Student: The target is a DUF4180 domain-containing protein from an unclassified Massilia, possibly just one domain of it.

Its sequence is: MTTPADNILQLHGQNVLHCTADGPVISRPGDLNDLMGHAFGHKVCWLVLDKARLSPDFFVLRTRFAGEAIQKLITHGLKLAIVGDLSAELDASEALRDFIRESNRGSSVWFLADLPAVEVRLQHLN

The starting design, a 66-residue minibinder, is: SNLTKKEQIKITKEIIKFLSDNREDIYKAIKQLGKTKSKKELAKYLKQQYEFAMMSLRLELAYLED

A model of the two together, with the target as the first chain:
């Protein structure tokens, strides 16, 4: 099931599913299934999630939530951008901070401040 | 197993560094391959496999360092 908080946008020729802060919280990898189905139905390549859509456990590495969620999306051909202020999470975990820094150097999973930052990054992929 | 956690971290970092240092050459080779019509899907597949490998390695490193 998707909600009015989940909007299809076109950014620089790419279809993006933008999940704003107002939607339900994703607490486990299986909660992504409806969003993935929605993305496939509209030929979406990028899932952009506001940080508020994710249980805090996502940012706790020992829960394995981020890894399982990311692998699930990538194996189904979806890329991920998480938007929001991660200052507290970065301060709490050096391993998470290093992972986020290296992930942002790639082209399939990004942790950025906001949707405009995602748009700028998508412009430079081409 | 036979490898310590510290050794696993070191090896994982070395593999990530090798792939990262060669990323532009790898992308260039894949792009050149994809200019051949019969190989466009192969080029797309190889790019996806490179990105999947990089993400898997970065996740493993994060878990080892946690």

Where do they meet?

Tutor: The site on the target combines nonpolar side chains such as Leu61, Phe99 and Val109 with charged Arg64, Asp98 and Glu102 and a loop running from Gly106 to Ser108. The binder lays its second helix against this surface. All structures and binding effects here come from computer modelling, with nothing measured.

Student: The first mutant combines Tyr27Leu and Asp66Phe. Tyr27, in the binder's first helix, grazes target Ser107, while Asp66, at its tail, rests on target Leu61. What happens?

Tutor: Predicted binding is essentially unchanged, so the start remains the working design. Leu27 has no steady partner, and Phe66 meets target Arg62. The binder shifts, gaining contact with target Arg105 and Gly106 while leaving Ile74 and Thr75, and these changes may offset one another.

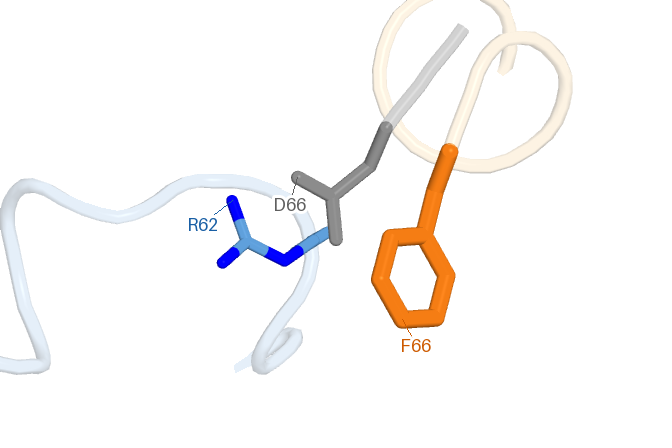
Asp66Phe near target Arg62, with the old binder laid onto the new pose; the old side chain is gray, the new one orange and target residues blue. Here and below, any dashes link polar atoms that lie close in one sampled model; the discussion ignores those that don't recur across predictions.

Student: What about Arg23Lys with Tyr63Glu? Arg23 has no steady contact, while Tyr63 lies against target Leu61 and Arg64 and hydrogen-bonds to the backbone of Gly67.

Tutor: The pair is predicted to impair binding and is set aside. The mutant cannot be placed reliably on the target, so contacts offer no explanation, and neither mutation can be blamed alone.

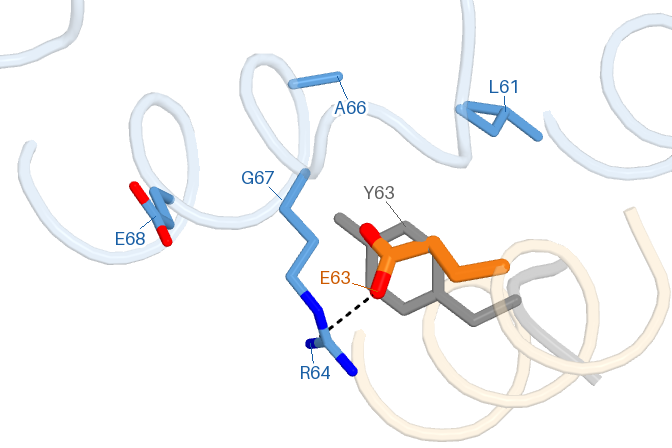
Tyr63Glu with target Leu61, Arg64, Ala66, Gly67 and Glu68.

Student: Ala62, in the second helix, sits against target Leu61 and Phe99. How does Ala62Gly fare?

Tutor: Predicted binding is greatly improved, and this becomes the working design. Gly62 only brushes target Leu61, Arg62 and Ala95, but the binder repositions. Its Arg23 now forms a salt bridge with target Glu102 and its Glu51 reaches target Gly106, although some packing against target Leu61, Ile74 and Thr75 goes. Glycine usually costs helix stability, so removing the methyl group presumably allows a fit that outweighs the cost.

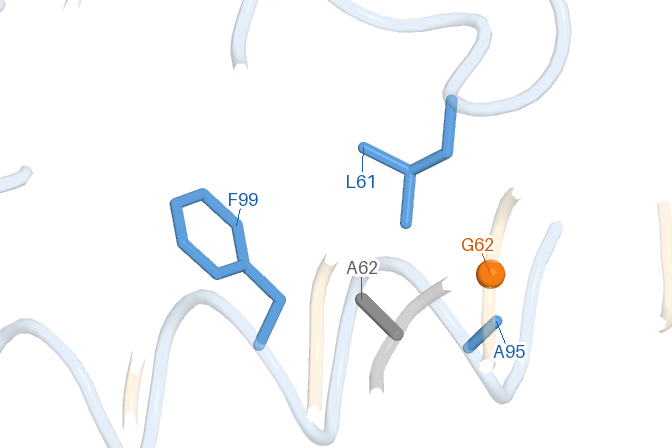
Ala62Gly beside target Leu61, Ala95 and Phe99.

Student: Binder Arg23 now pairs with target Glu102, but also lies near the like charge of target Arg105. What does Arg23Gln do?

Tutor: It sharply reduces predicted binding, so arginine stays. Gln23 finds no lasting partner, and binder Glu51, Met54 and Arg58 lose packing too. The salt bridge from the first helix probably helps seat the second, and seems worth more than any repulsion it brings.

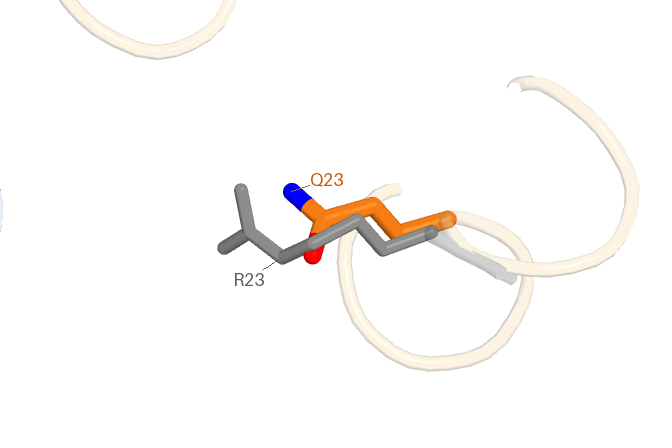
Arg23Gln, with the old binder laid onto the new pose.

Student: And Tyr63Glu alone? In the working design, Tyr63 touches target Arg62 and Arg64, with a hydrogen bond to the latter.

Tutor: Predicted binding is improved, and the mutation is carried forward. Glu63 lies along target Arg64 and forms a salt bridge with it, a likely source of the gain. The earlier mutant with Glu63 also had Lys23 and Ala62, so either could account for its different outcome.

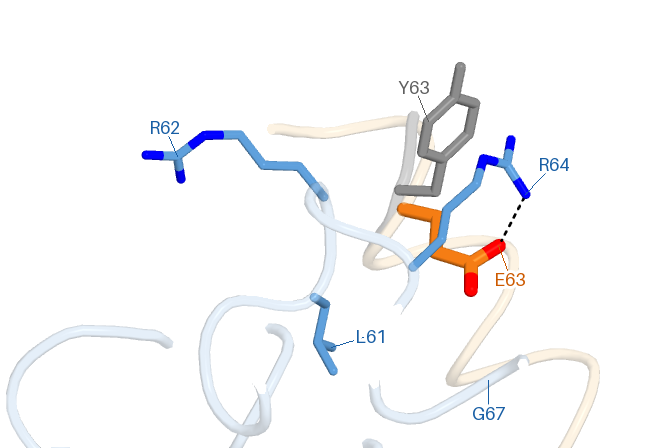
Tyr63Glu among target Leu61, Arg62, Arg64 and Gly67.

Student: Next come Gln48Val and Phe52Asn, both in the second helix. Gln48 skims target Lys79 and Ser107, and Phe52 leans on target Ile74.

Tutor: Together they are predicted to improve binding, and both join the working design. Val48 lightly touches target Ser107 and Ser108, while Asn52 hydrogen-bonds to Ser108. A small amide plausibly suits this polar loop better than an aromatic ring, though the two mutations' contributions are not separated.

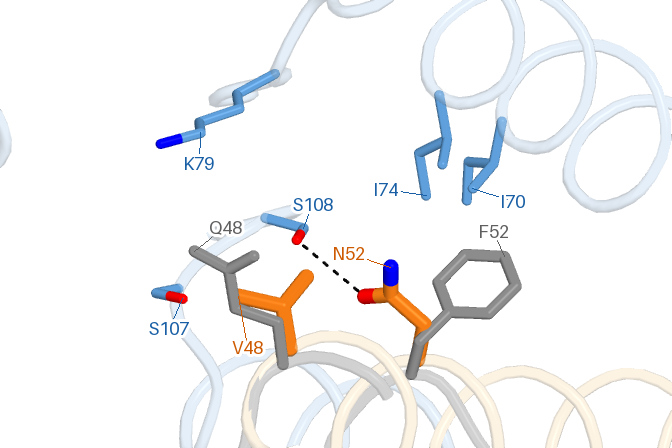
Phe52Asn and Gln48Val with target Ile70, Ile74, Lys79, Ser107 and Ser108.

Student: Binder Met55 nestles among target Phe99, Ser103 and Val109. What follows from Met55Lys?

Tutor: Predicted binding is strongly reduced, and methionine stays. Lys55 still reaches target Phe99 and Val109, but binder Glu51 loses its hydrogen bond to the target's Ser107 backbone, and binder Asn52 its bond to target Ser108. Putting a charge on this largely nonpolar patch is probably costly and may unsettle the neighboring contacts.

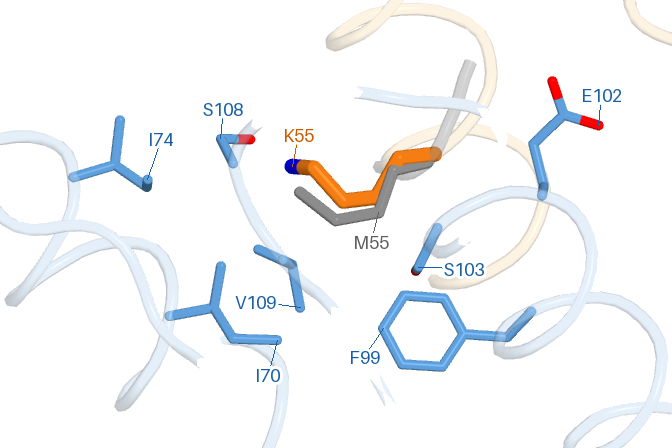
Met55Lys with nearby target residues, including Phe99, Ser103 and Val109.

Student: And Met55His, starting from those same methionine contacts?

Tutor: That is also predicted to impair binding severely. His55 keeps all three partners and adds a hydrogen bond to target Ser103, yet binder Glu51 and Asn52 lose their hydrogen bonds to the target loop. A rigid, polar ring may be unable to settle as flexible methionine does, so one new bond comes at the expense of others.

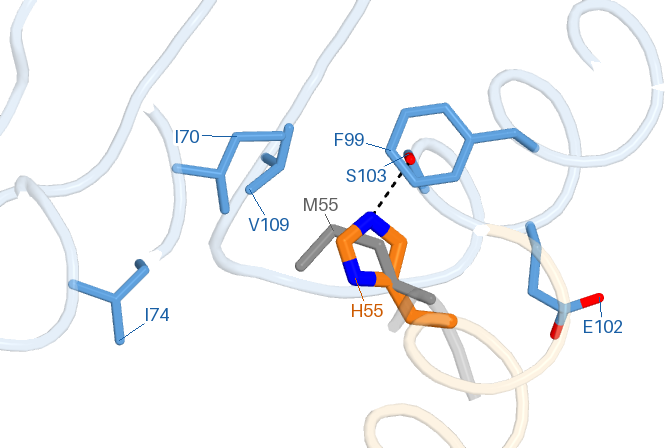
Met55His with target residues including Phe99, Glu102, Ser103 and Val109.

Student: Binder Glu63 has its salt bridge to target Arg64. How does Glu63Leu compare?

Tutor: Predicted binding is much reduced, so glutamate is retained. Leu63 touches target Arg62 and Arg64 but cannot pair with either charge. Binder Asn52 also loses its bond to target Ser108, and binder Asp66 lets go of target Leu61. Nonpolar contact appears to be a poor substitute for the salt bridge.

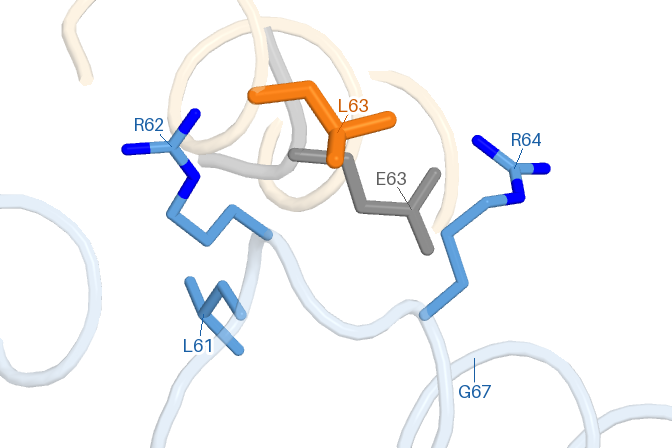
Glu63Leu beside target Leu61, Arg62, Arg64 and Gly67.

Student: Binder Arg58 lies across target Asp98, Phe99 and Glu102, forming a salt bridge with Asp98. What about Arg58His?

Tutor: Predicted binding is about the same, and the working design keeps arginine. His58 covers the same residues without the salt bridge, which suggests that this particular charge pair is dispensable.

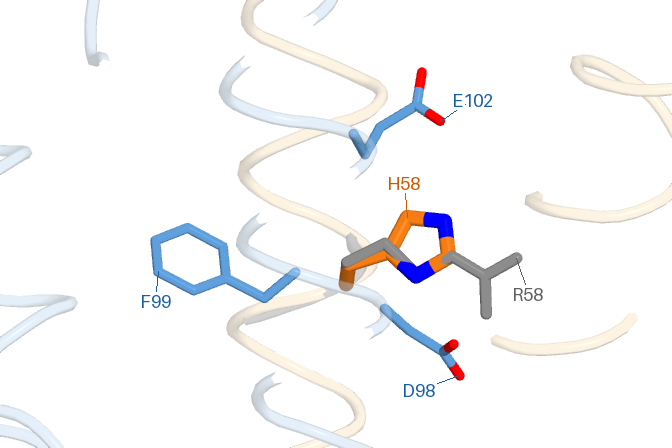
Arg58His against target Asp98, Phe99 and Glu102.

Student: Suppose Arg58Tyr replaces that same arginine, along with Val48Ala, where valine just reaches target Ser107 and Ser108.

Tutor: The pair leaves predicted binding roughly unchanged and is not adopted. Tyr58 keeps the arginine's three neighbors, while Ala48 makes no steady contact. Position 58 seems to accept various sizable side chains, and valine's light touch probably adds little.

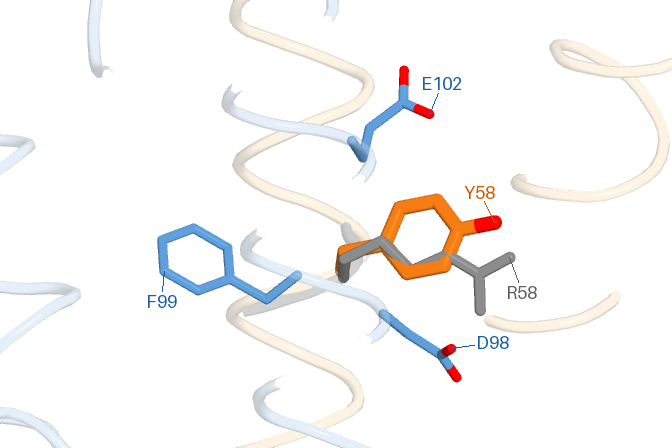
Arg58Tyr against target Asp98, Phe99 and Glu102.

Student: What of Leu59Trp with Glu63Val? Leu59 fits against target Ala66, Gly67 and Phe99, and Glu63 pairs with target Arg64.

Tutor: This mutant is predicted to impair binding greatly, so neither mutation is kept. Trp59 contacts target Arg64, Gly67 and Phe99, and Val63 contacts target Leu61 and Arg64. Binder Glu60 picks up a salt bridge to that arginine, but binder Asn52 and Asp66 lose hydrogen bonds. Removing Glu63 could explain the drop by itself, leaving tryptophan's effect uncertain.

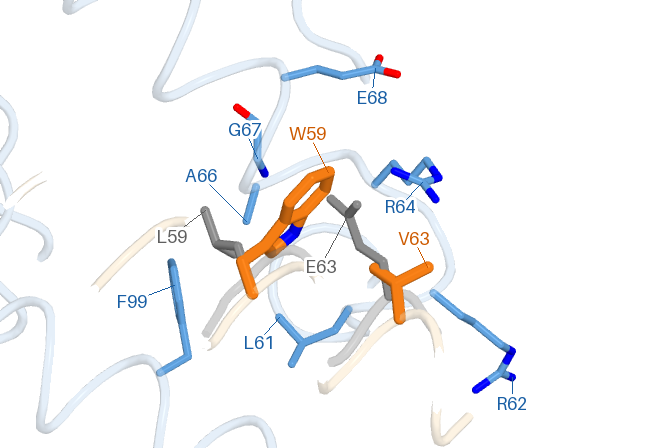
Leu59Trp and Glu63Val with target residues including Leu61, Arg64, Gly67 and Phe99.

Student: Phe18, in the binder's first helix, has no steady contact with the target. Does Phe18Val matter?

Tutor: Predicted binding is practically unchanged, and Phe18 stays. Val18 has no lasting target contact either, as expected for a position outside the interface.

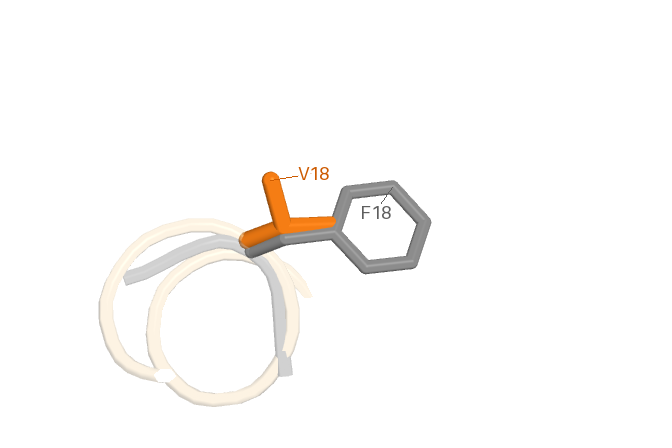
Phe18Val in the binder, with no target residue near enough to show.

Student: Binder Glu51 touches target Gly106 and hydrogen-bonds to both the backbone and side chain of Ser107. What does Glu51Gln change?

Tutor: Little, as far as predicted binding goes, so glutamate remains. Gln51 loses the backbone bond but keeps the other contacts. Hydrogen bonding, which an amide can also supply, seems more relevant here than charge.

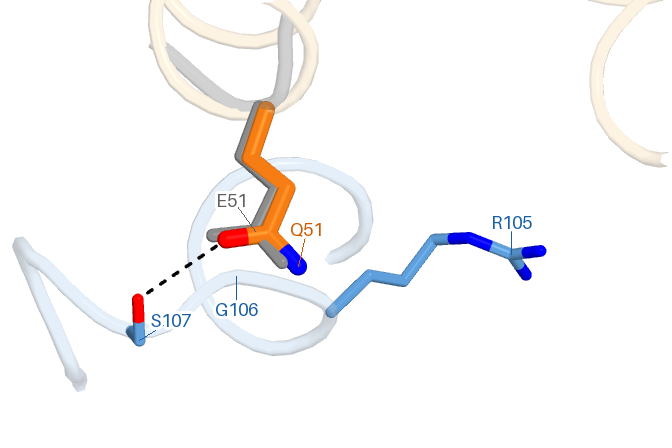
Glu51Gln beside target Arg105, Gly106 and Ser107.

Student: Back at the glutamate paired with target Arg64, how does Glu63Trp do?

Tutor: Predicted binding is reduced by a wide margin, and the mutation is dropped. Trp63 rests on target Arg62 and Arg64, while binder Asn52 loses its bond to target Ser108 and binder Asp66 its packing against target Leu61. As with leucine, nonpolar bulk apparently cannot replace the negative charge.

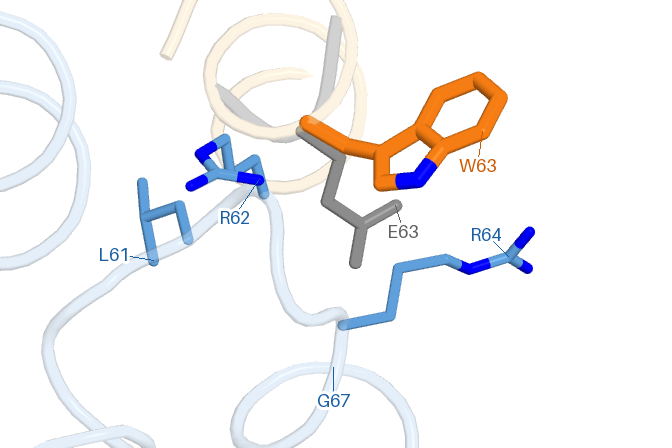
Glu63Trp among target Leu61, Arg62, Arg64 and Gly67.

Student: Binder Asp66 sits on target Leu61 and hydrogen-bonds to its backbone and to target Ser93. What about Asp66Glu?

Tutor: There is no appreciable change in predicted binding, so aspartate stays. The longer Glu66 gives up those contacts and lies against target Arg62 instead. The end of the chain may be free enough to adopt several comparable arrangements.

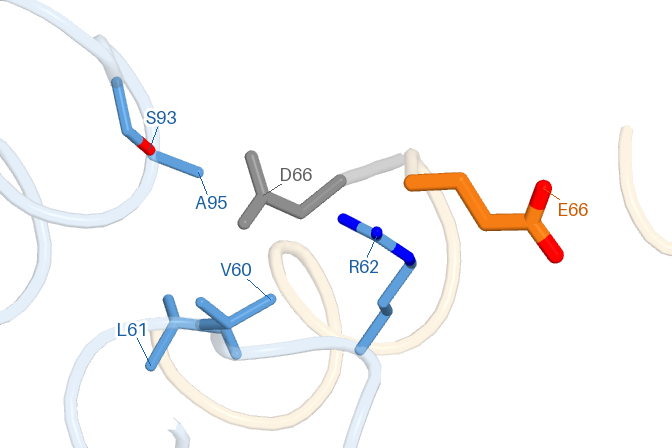
Asp66Glu with target Val60, Leu61, Arg62, Ser93 and Ala95.

Student: Binder Gly62 makes glancing contact with target Leu61, Arg62 and Ala95. What happens with Gly62Lys?

Tutor: It is predicted to impair binding heavily, and glycine is kept. No dependable arrangement of the complex emerges, so there are no new contacts to interpret. Since even alanine fares much worse than glycine, lack of room is a reasonable inference.

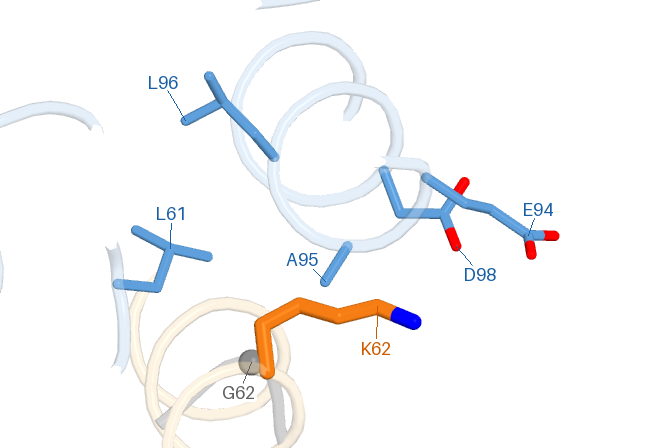
Gly62Lys laid onto the earlier design's pose, with target Leu61, Glu94, Ala95, Leu96 and Asp98.

Student: And Met55Ile, where methionine meets target Phe99, Ser103 and Val109?

Tutor: Predicted binding is greatly reduced, leaving the working design as it is. Ile55 keeps target Val109 but trades Phe99 and Ser103 for Ile74. Binder Asn52 and Leu59 gain contact with target Ile74 and Ile70, respectively, while binder Asn52 and Asp66 lose hydrogen bonds. Being nonpolar is apparently not enough: methionine's unbranched reach probably matters too.

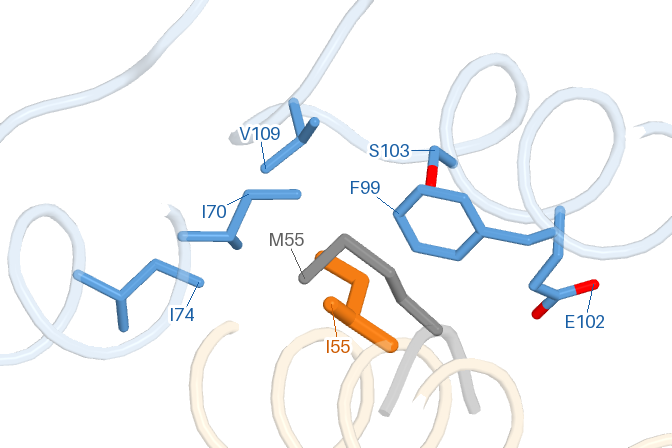
Met55Ile with target residues including Ile70, Ile74, Phe99 and Val109.

Student: Which design comes out best overall?

Tutor: The one carrying Gln48Val, Phe52Asn, Ala62Gly and Tyr63Glu. Its interface is modelled with confidence, and its predicted binding is greatly improved over the start.

Its sequence is: SNLTKKEQIKITKEIIKFLSDNREDIYKAIKQLGKTKSKKELAKYLKVQYENAMMSLRLELGELED

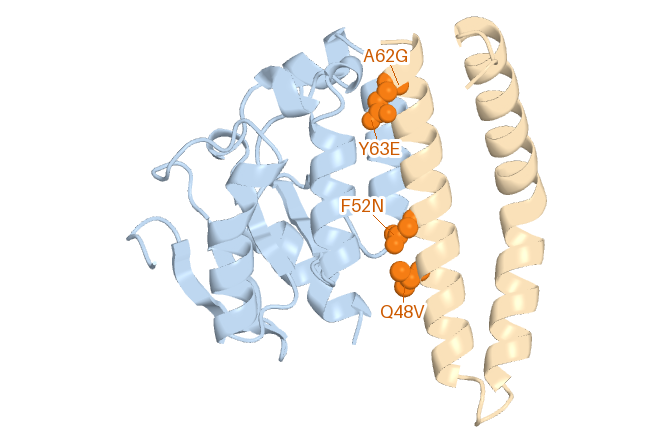
The whole final complex, with the target pale blue, the binder pale orange and side chains that differ from the start as orange spheres.

Student: So what does this target want from a binder?

Tutor: The predictions favor a helix with flexible, nonpolar methionine at 55 against target Phe99, Ser103 and Val109, and glycine at 62 where it passes target Leu61 and Ala95. Binder Leu59 packs between them, though it is never varied alone. Around this center, they favor two salt bridges, from binder Arg23 to target Glu102 and from binder Glu63 to target Arg64. Hydrogen-bonding side chains at 51 and 52 appear to suit target Ser107 and Ser108, although the support for binder Asn52 comes from a paired mutation.

Binder positions 18, 48, 58 and 66 look more tolerant. The predictions argue against lysine, histidine or isoleucine at 55, a side chain at 62, and neutral replacements for the charges at 23 and 63.